# Engineering a nanobody against acyl carrier protein

The target is acyl carrier protein from Alphaproteobacteria.

Target sequence: MNMDTVSERMSRVMAAKMQVAPDRITSSARLDELGATSIDMVETIMALEDEFKVEIPDAAAEKFHTVGDVEAFLSSRERMKRESSETAPGPNLAR

Starting nanobody, numbered sequentially along the chain: EVQLVESGGGVVQPGGSLRLSCVASRIDVSLRPIAWYRQTPGNQRDWLATISSLGRLRYADSVKGRFTVSRDNAKNTVYLQMNSLRPEDTALYYCRDIIRGYWGQGTLVTVSS

A model of the two together, with the target as the first chain:
């Protein structure tokens, strides 16, 4: 098991960019309730892209309403990255 | 600490072009995402475009096809090439280091006949 989950990494970035306590960043929390302005959201998206080294298309970002939506997207992209690295024997013990 | 300085703003007729510069200090623009924003009077700042540390470019729909971001690593500078300018592009333009959250002071672009 990873000690730094997608959720933990996502929450750290969101807390920093939205200036909210990490315990407010729960899966059901609504992004507009976290007090994020539109600029905070754009910046949070870009910071998440940098943290996870993935692209978040505008079409996907428009569908984000809760923290859980963001987490689901990032988890999916992390899984796809693992699958695309299958040219090696696979990271059986990625720790 | 990071400093970003925008320049290149001015007055231009509709249909004209301008190139804005964002010169950075104390960071390497090739190693972090840099974005362009603008603010019109009485409104919030709008995101326009980003160049990621990997060189990926993104544009807001309102400027796609008219604006182009580029980077000159030797000069530690990010550019915004603005073509086919319209009166609604009149704004104060900022660049920003997304990760550190720093803003430049802005450069004014006025598009008017």
């Amino acid at each position: 098991m990873n000690m730094d989950t997608v959720s933990e990494r996502m929450s750290r970035v969101m807390a920093a960019k939205m200036q909210v306590a990490p315990d407010r960043i729960t899966s059901s929390a609504r992004l507009d309730e976290l007090g994020a302005t539109s600029i905070d959201m754009v910046e949070t998206i870009m910071a998440l892209e940098d943290e996870f080294k993935v692209e978040i298309p505008d079409a996907a970002a428009e569908k984000f309403h809760t923290v859980g939506d963001v987490e689901a997207f990032l988890s999916s992209r992390e899984r796809m990255k693992r699958e695309s690295s299958e040219t090696a024997p696979g990271p059986n013990l990625a720790r | 600490e990071v400093q970003l300085v925008e320049s290149g703003g001015g007055v231009v007729q509709p249909g004209g072009s301008l190139r804005l510069s964002c010169v950075a200090s104390r960071i390497d623009v090739s190693l972090r995402p840099i974005a362009w924003y603008r603010q019109t009077p009485g409104n919030q700042r709008d995101w326009l475009a980003t160049i990621s540390s990997l060189g990926r470019l993104r544009y807001a729909d309102s400027v796609k096809g008219r604006f182009t971001v580029s980077r000159d690593n030797a000069k530690n500078t990010v550019y915004l090439q603005m073509n086919s300018l319209r009166p609604e592009d009149t704004a104060l333009y900022y660049c920003r280091d997304i990760i550190r959250g720093y803003w430049g002071q802005g450069t004014l672009v006025t598009v008017s006949s």

Every structure and binding outcome described here is predicted by computation rather than measured.

1. The starting nanobody is the first template. This mutant has leucine in place of Arg58 in CDR2 and serine in place of Arg96 in CDR3. Arg58 forms a salt bridge with target Glu49, while Arg96 forms one with target Glu43 and lies near the like charge of Lys17. The pair is predicted to be very harmful. No reliable binding pose emerges, probably because two charges that complement an acidic surface are lost together.

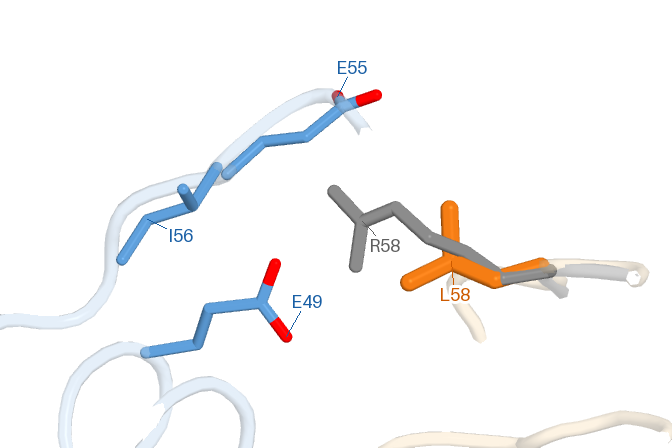
Leucine in place of Arg58, overlaid on the template's pose near target Glu49, Glu55 and Ile56, with the old side chain gray, the new one orange and target residues blue. Throughout, dashed lines are the polar contacts of just the one model drawn; only those that persist from model to model count as bonds in the text.

2. Histidine goes in place of Pro33 in CDR1, and tyrosine in place of Ile98 in CDR3. Pro33 rests against target Asp50; Ile98 touches target Glu43 and Met46 and makes a backbone hydrogen bond to Lys17. These changes are predicted to destabilize the complex. The new contacts are uncertain, but the larger rings may fit poorly against the target helix.

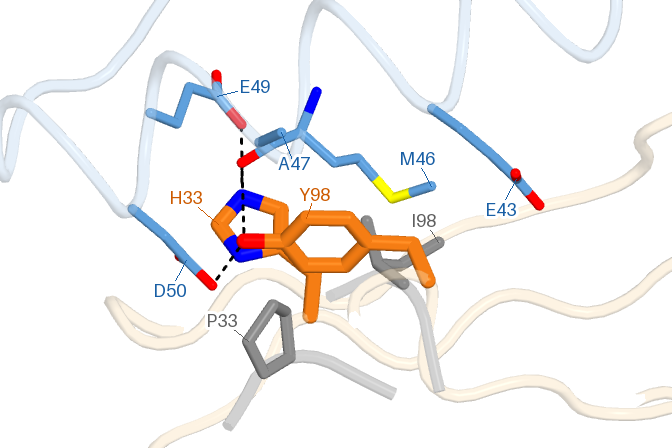
Tyrosine in place of Ile98 and histidine in place of Pro33, near target Glu43, Met46 and Asp50.

3. This mutant carries asparagine in place of Pro33, beside target Asp50, and phenylalanine in place of Tyr59, a CDR2 residue that grazes target Asp58. The predicted effect is harmful. The nanobody cannot be placed with confidence, so contacts offer no explanation.

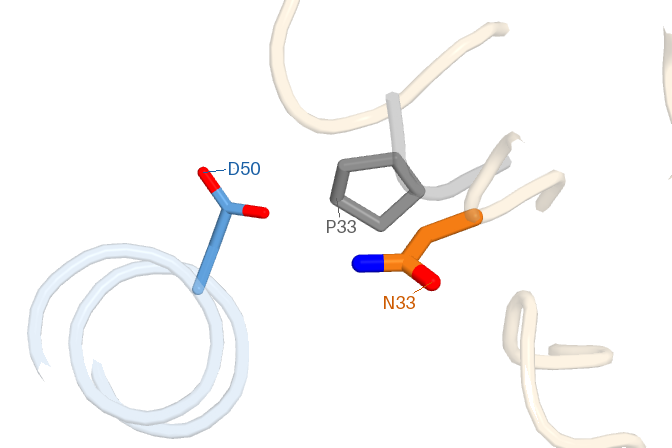
Asparagine in place of Pro33, beside target Asp50.

4. Isoleucine in place of Pro33 accompanies phenylalanine in place of Arg56 in CDR2. The proline touches target Asp50, and the arginine forms a salt bridge with target Glu55. The combination is predicted to destabilize the complex greatly. Without a dependable pose, the effects of lost charge and altered shape cannot be separated.

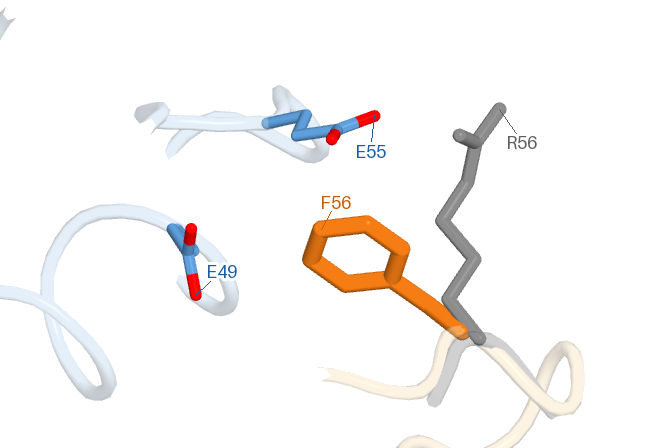
Phenylalanine in place of Arg56, overlaid on the template's pose near target Glu49 and Glu55.

5. Glycine stands in place of Ser53 in CDR2, and methionine in place of Ile98. The serine brushes target Asp50 and Lys53; the isoleucine lies against target Glu43 and Met46. This mutant's changes are predicted to be very harmful. Its pose is unresolved, though added flexibility in backbone and side chain could be responsible.

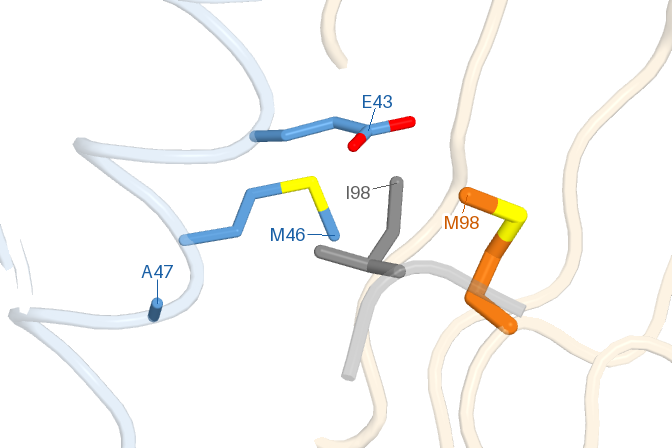
Methionine in place of Ile98, near target Glu43, Met46 and Ala47.

6. The changes are phenylalanine in place of Pro33, methionine in place of Tyr59 and valine in place of Ile98. On the target, the old residues respectively touch Asp50, graze Asp58, and meet Glu43 and Met46. A large destabilization is predicted. No trustworthy arrangement remains to show which change matters.

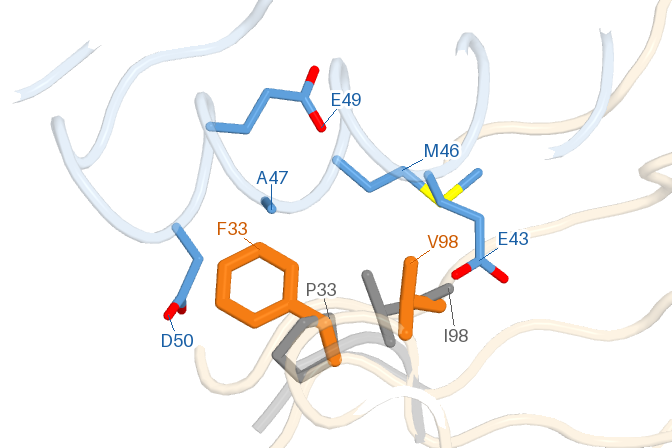
Valine in place of Ile98 and phenylalanine in place of Pro33, overlaid on the template's pose near target Glu43, Met46 and Asp50.

7. Leucine in place of Arg58, the partner of target Glu49, now comes with phenylalanine in place of Ile99, which contacts target Ala47 and Asp50 from CDR3. Together they are predicted to be very harmful. The pose is again uncertain. Mutant 1 also lacks Arg58, suggesting that its charge matters, although neither mutant isolates it.

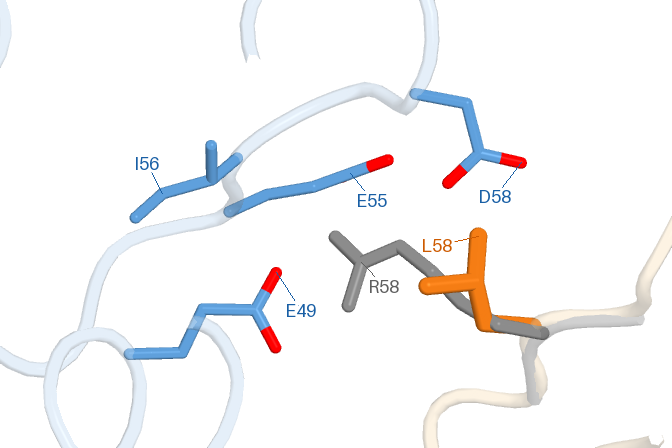
Leucine in place of Arg58, overlaid on the template's pose near target Glu49, Ile56 and Asp58.

8. This mutant has leucine in place of Pro33, tryptophan in place of Leu54 in CDR2, and leucine in place of Arg56. Pro33 touches target Asp50, Leu54 has no consistent partner, and Arg56 pairs with target Glu55. The set is predicted to stabilize the complex, and the mutant becomes the template. Leu33 reaches target Met46, Ala47 and Asp50, while Leu56 lies against target Glu49 and Glu55. Trp54 covers target Lys53 and Val54 and hydrogen bonds to the backbone of Glu49. Nanobody Ser53 gains a backbone hydrogen bond to target Asp50, though some packing against target Ile39 and Glu43 is lost. Broader coverage of the helix end and adjoining loop probably outweighs these losses and the missing salt bridge.

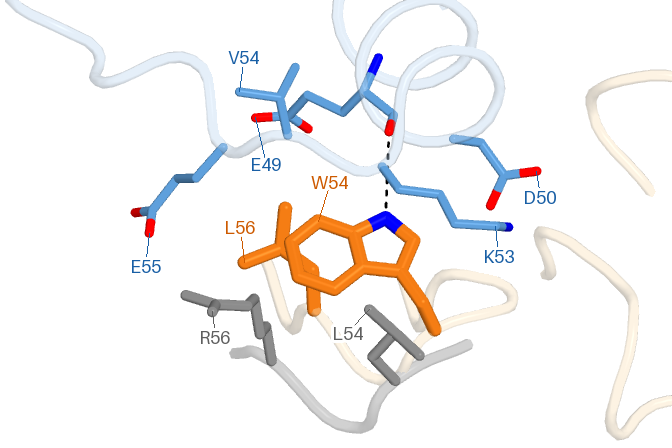
Leucine in place of Arg56 and tryptophan in place of Leu54, near target Glu49, Lys53, Val54 and Glu55.

9. Methionine goes in place of Leu33, and lysine in place of both Arg58 and Ile99. Leu33 touches target Met46, Ala47 and Asp50, and Ile99 touches target Ala47. Arg58 meets target Met46, forms salt bridges with Glu49 and Asp58, and hydrogen bonds to the backbone of Ile56. The changes are predicted to be very harmful. Met33 loses target Ala47, Lys58 loses target Met46 and Asp58, and Trp54 loses its hydrogen bond. Lys99 trades target Ala47 for salt bridges with Asp50 and Glu51, which apparently cannot compensate.

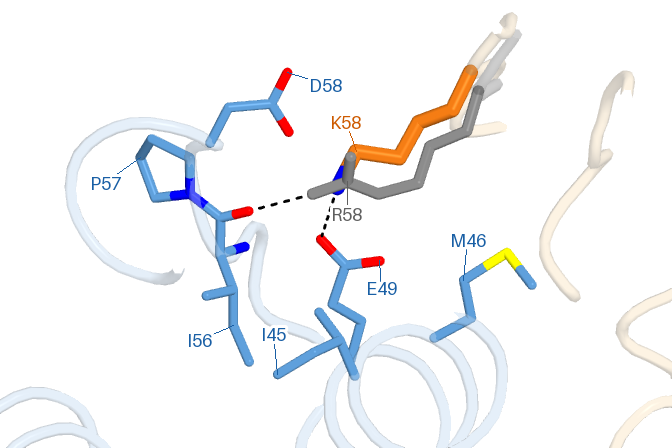
Lysine in place of Arg58, near target Met46, Glu49, Ile56 and Asp58.

10. Alanine in place of Thr50 in CDR2 joins lysine in place of Arg58. Both old residues touch target Met46, and the arginine also engages target Glu49, Ile56 and Asp58. This pair is predicted to be helpful and enters the template. Ala50 only brushes Met46, while Lys58 keeps the salt bridge to target Glu49 and the hydrogen bond to the Ile56 backbone. The contacts do not explain the gain, but the result suggests that lysine here is not by itself the problem in mutant 9.

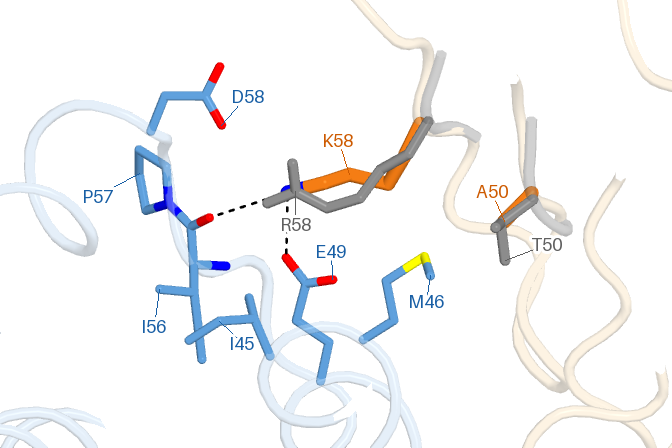
Lysine in place of Arg58 and alanine in place of Thr50, near target Met46, Glu49 and Ile56.

11. Isoleucine stands in place of Leu33, which now touches target Met46 and Asp50, and tyrosine in place of Leu56, which touches target Glu49 and Glu55. The complex is predicted to be strongly destabilized. Tyr56 keeps both neighbors, but Ile33 misses Met46. Despite new polar contacts elsewhere, nanobody Ser53 and Trp54 lose their hydrogen bonds to target Asp50 and Glu49, suggesting that CDR2 sits differently.

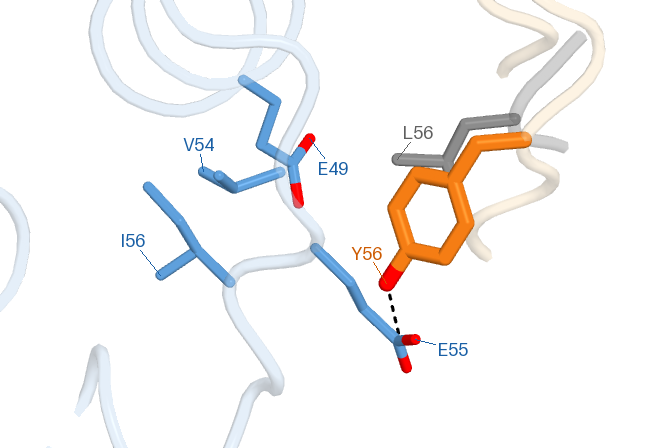
Tyrosine in place of Leu56, near target Glu49 and Glu55.

12. The changes are leucine in place of Trp54 and phenylalanine in place of Leu56. Trp54 engages target Lys53, Val54 and the Glu49 backbone; Leu56 contacts target Glu49 and Glu55. The predicted effect is very harmful. Leu54 retains only target Lys53, and Phe56 only target Glu55. Leucine lacks the indole's broad face and hydrogen bond donor, which may account for part of the loss.

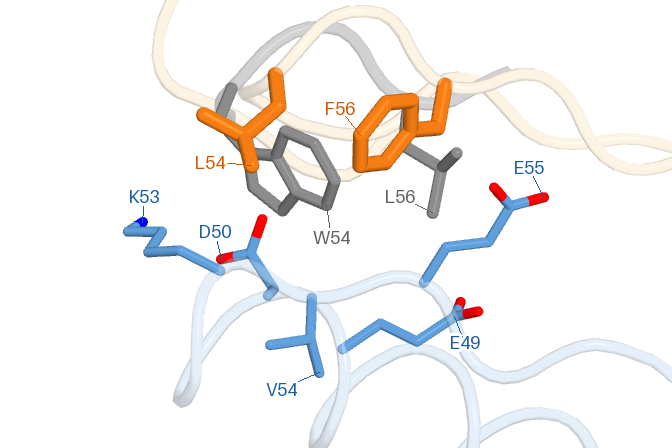
Leucine in place of Trp54 and phenylalanine in place of Leu56, near target Glu49, Lys53, Val54 and Glu55.

13. Arginine goes in place of Ser52, a CDR2 residue grazing target Asp50, and glutamate in place of Ile99, which rests on target Ala47. They are predicted to destabilize the complex severely. Arg52 forms a salt bridge with target Glu49, but Trp54 loses its hydrogen bond there, and Leu56 and Lys58 lose their packing against it. Glu99 approaches the like charge of target Asp50. Crowding and repulsion may both contribute.

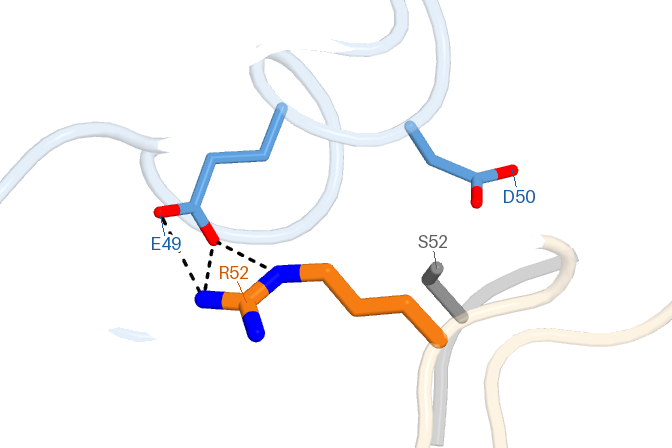
Arginine in place of Ser52, near target Glu49 and Asp50.

14. In CDR3, leucine in place of Ile98 accompanies asparagine in place of Arg100. Ile98 touches target Glu43 and Met46 and makes a backbone hydrogen bond to Lys17; Arg100 has no lasting contact. The pair is predicted to be helpful, and this mutant becomes the template. Leu98 keeps the hydrogen bond and packs against target Lys17 and Glu43, while framework Tyr37 regains target Ile39. Asn100 has no lasting contact either. Improved packing is a plausible cause, but an effect of removing the arginine cannot be excluded.

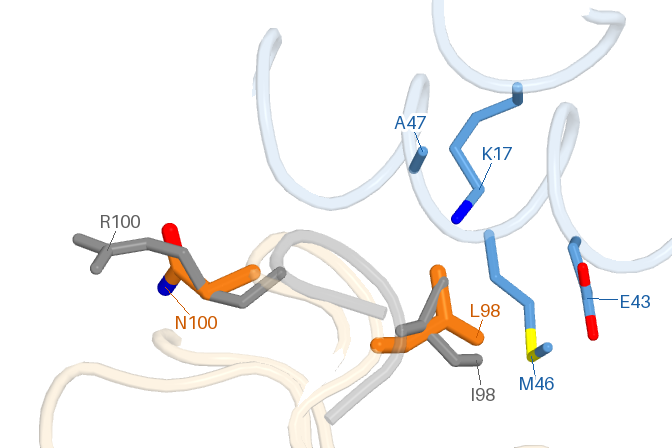
Leucine in place of Ile98 and asparagine in place of Arg100, with target Lys17, Glu43 and Met46.

15. This mutant has proline in place of Leu33, arginine in place of Trp54 and isoleucine in place of Leu98. Leu33 touches target Met46 and Asp50; Trp54 engages target Glu49, Lys53, Val54 and Leu93; Leu98 meets target Lys17 and Glu43. The set is predicted to be very harmful. Pro33 misses target Met46, Ile98 shifts back toward it, and Arg54 merely skims the target loop. Nanobody Ser53 also loses its hydrogen bonds to target Asp50. As in mutant 12, removing the tryptophan probably contributes.

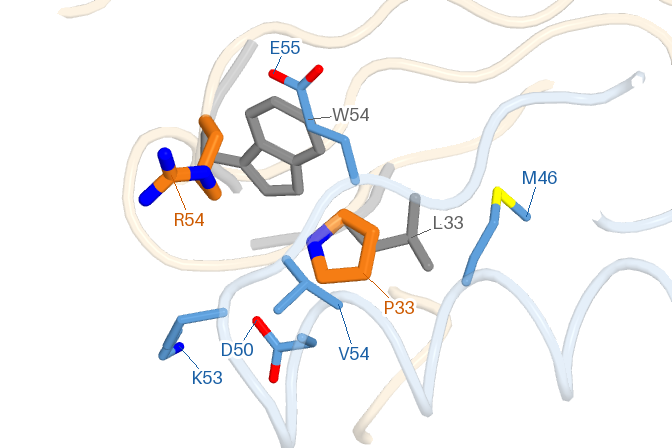
Arginine in place of Trp54 and proline in place of Leu33, with the template overlaid on the mutant's pose near target Met46, Asp50 and Lys53.

16. Arginine goes in place of both Gly55 in CDR2 and Ile99, with lysine in place of Leu56. Gly55 grazes target Leu93, Ile99 touches target Ala47, and Leu56 touches target Glu49 and Glu55. Strong destabilization is predicted. Arg55 finds no steady partner, Lys56 keeps only Glu55, and Arg99 exchanges Ala47 for a salt bridge with target Asp50. Framework Lys64 loses its bridge to target Asp58. Even on this acidic surface, added positive charge seems a poor substitute for packing.

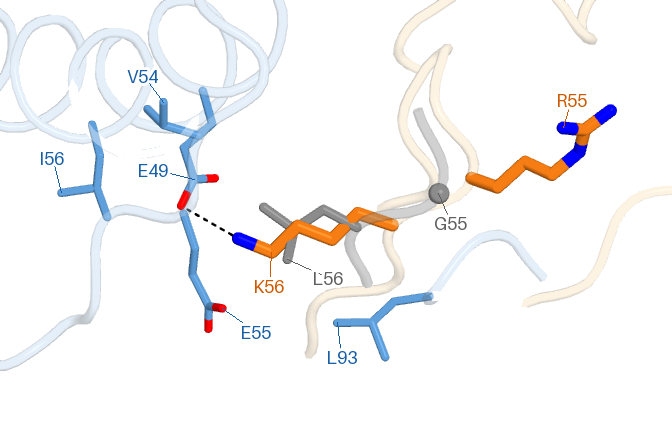
Lysine in place of Leu56 and arginine in place of Gly55, with target Glu49, Glu55 and Leu93.

17. Tyrosine stands in place of both Ser52, which brushes target Asp50, and Leu98, which contacts target Lys17 and Glu43. The two changes are predicted to be very harmful. Tyr98 keeps the backbone hydrogen bond and touches target Glu43 and Met46. Tyr52 contacts target Met46, Glu49 and Asp50 and hydrogen bonds to Glu49. However, nanobody Leu56 and Lys58 no longer pack against that glutamate, and Lys58 loses its bond to target Ile56. Like arginine in mutant 13, a large residue at position 52 appears to displace its neighbors.

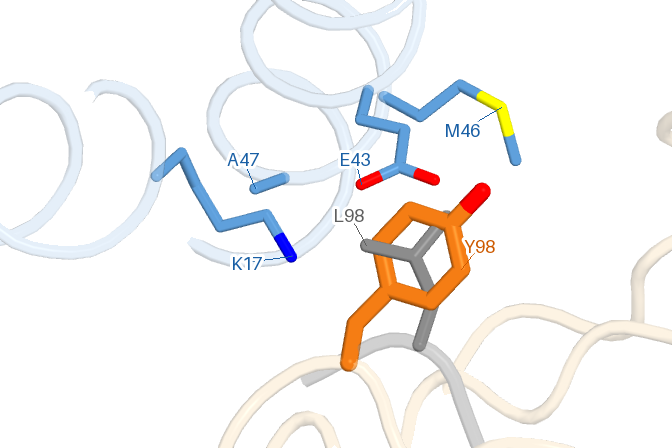
Tyrosine in place of Leu98, near target Lys17, Glu43 and Met46.

The best design is mutant 14, predicted to form a far more stable complex than the starting nanobody. It carries forward Leu33, Ala50, Trp54, Leu56, Lys58, Leu98 and Asn100.

Final sequence: EVQLVESGGGVVQPGGSLRLSCVASRIDVSLRLIAWYRQTPGNQRDWLAAISSWGLLKYADSVKGRFTVSRDNAKNTVYLQMNSLRPEDTALYYCRDLINGYWGQGTLVTVSS

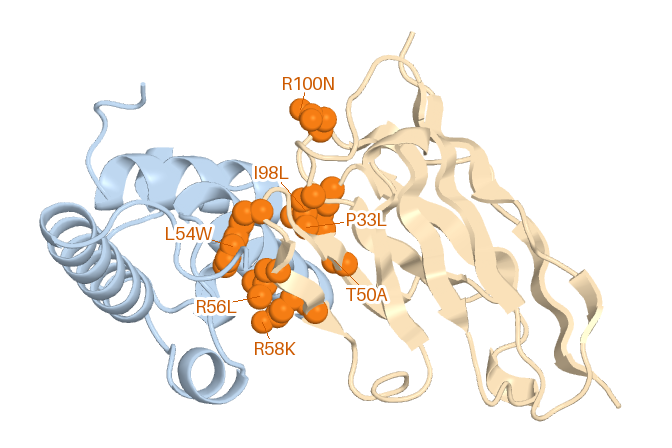
The final complex, with the target pale blue, the nanobody pale orange and side chains that differ from the start as orange spheres.

The predictions favor a binder that lays hydrophobic side chains along the target's acidic helix: Tyr37 against Ile39 and Glu43, Trp47 against Val42 and Met46, Leu33 against Met46 and Asp50, Leu98 against Glu43 and nearby Lys17, and Ile99 against Ala47. Where the helix gives way to a loop, they favor hydrogen bonding from nanobody Ser53, tryptophan at position 54 and leucine at 56. Positive charge is favored at nanobody positions 58, 64 and 96, opposite target Glu49, Asp58 and Glu43 respectively.

They disfavor bulk at nanobody position 52, either charge at 99, loss of the charge at 58, and replacement of Trp54. Because every mutant combines changes, these preferences are inferences. The recurring lesson is that a new salt bridge is not predicted to help when it comes at the expense of the packing and hydrogen bonds around target Glu49.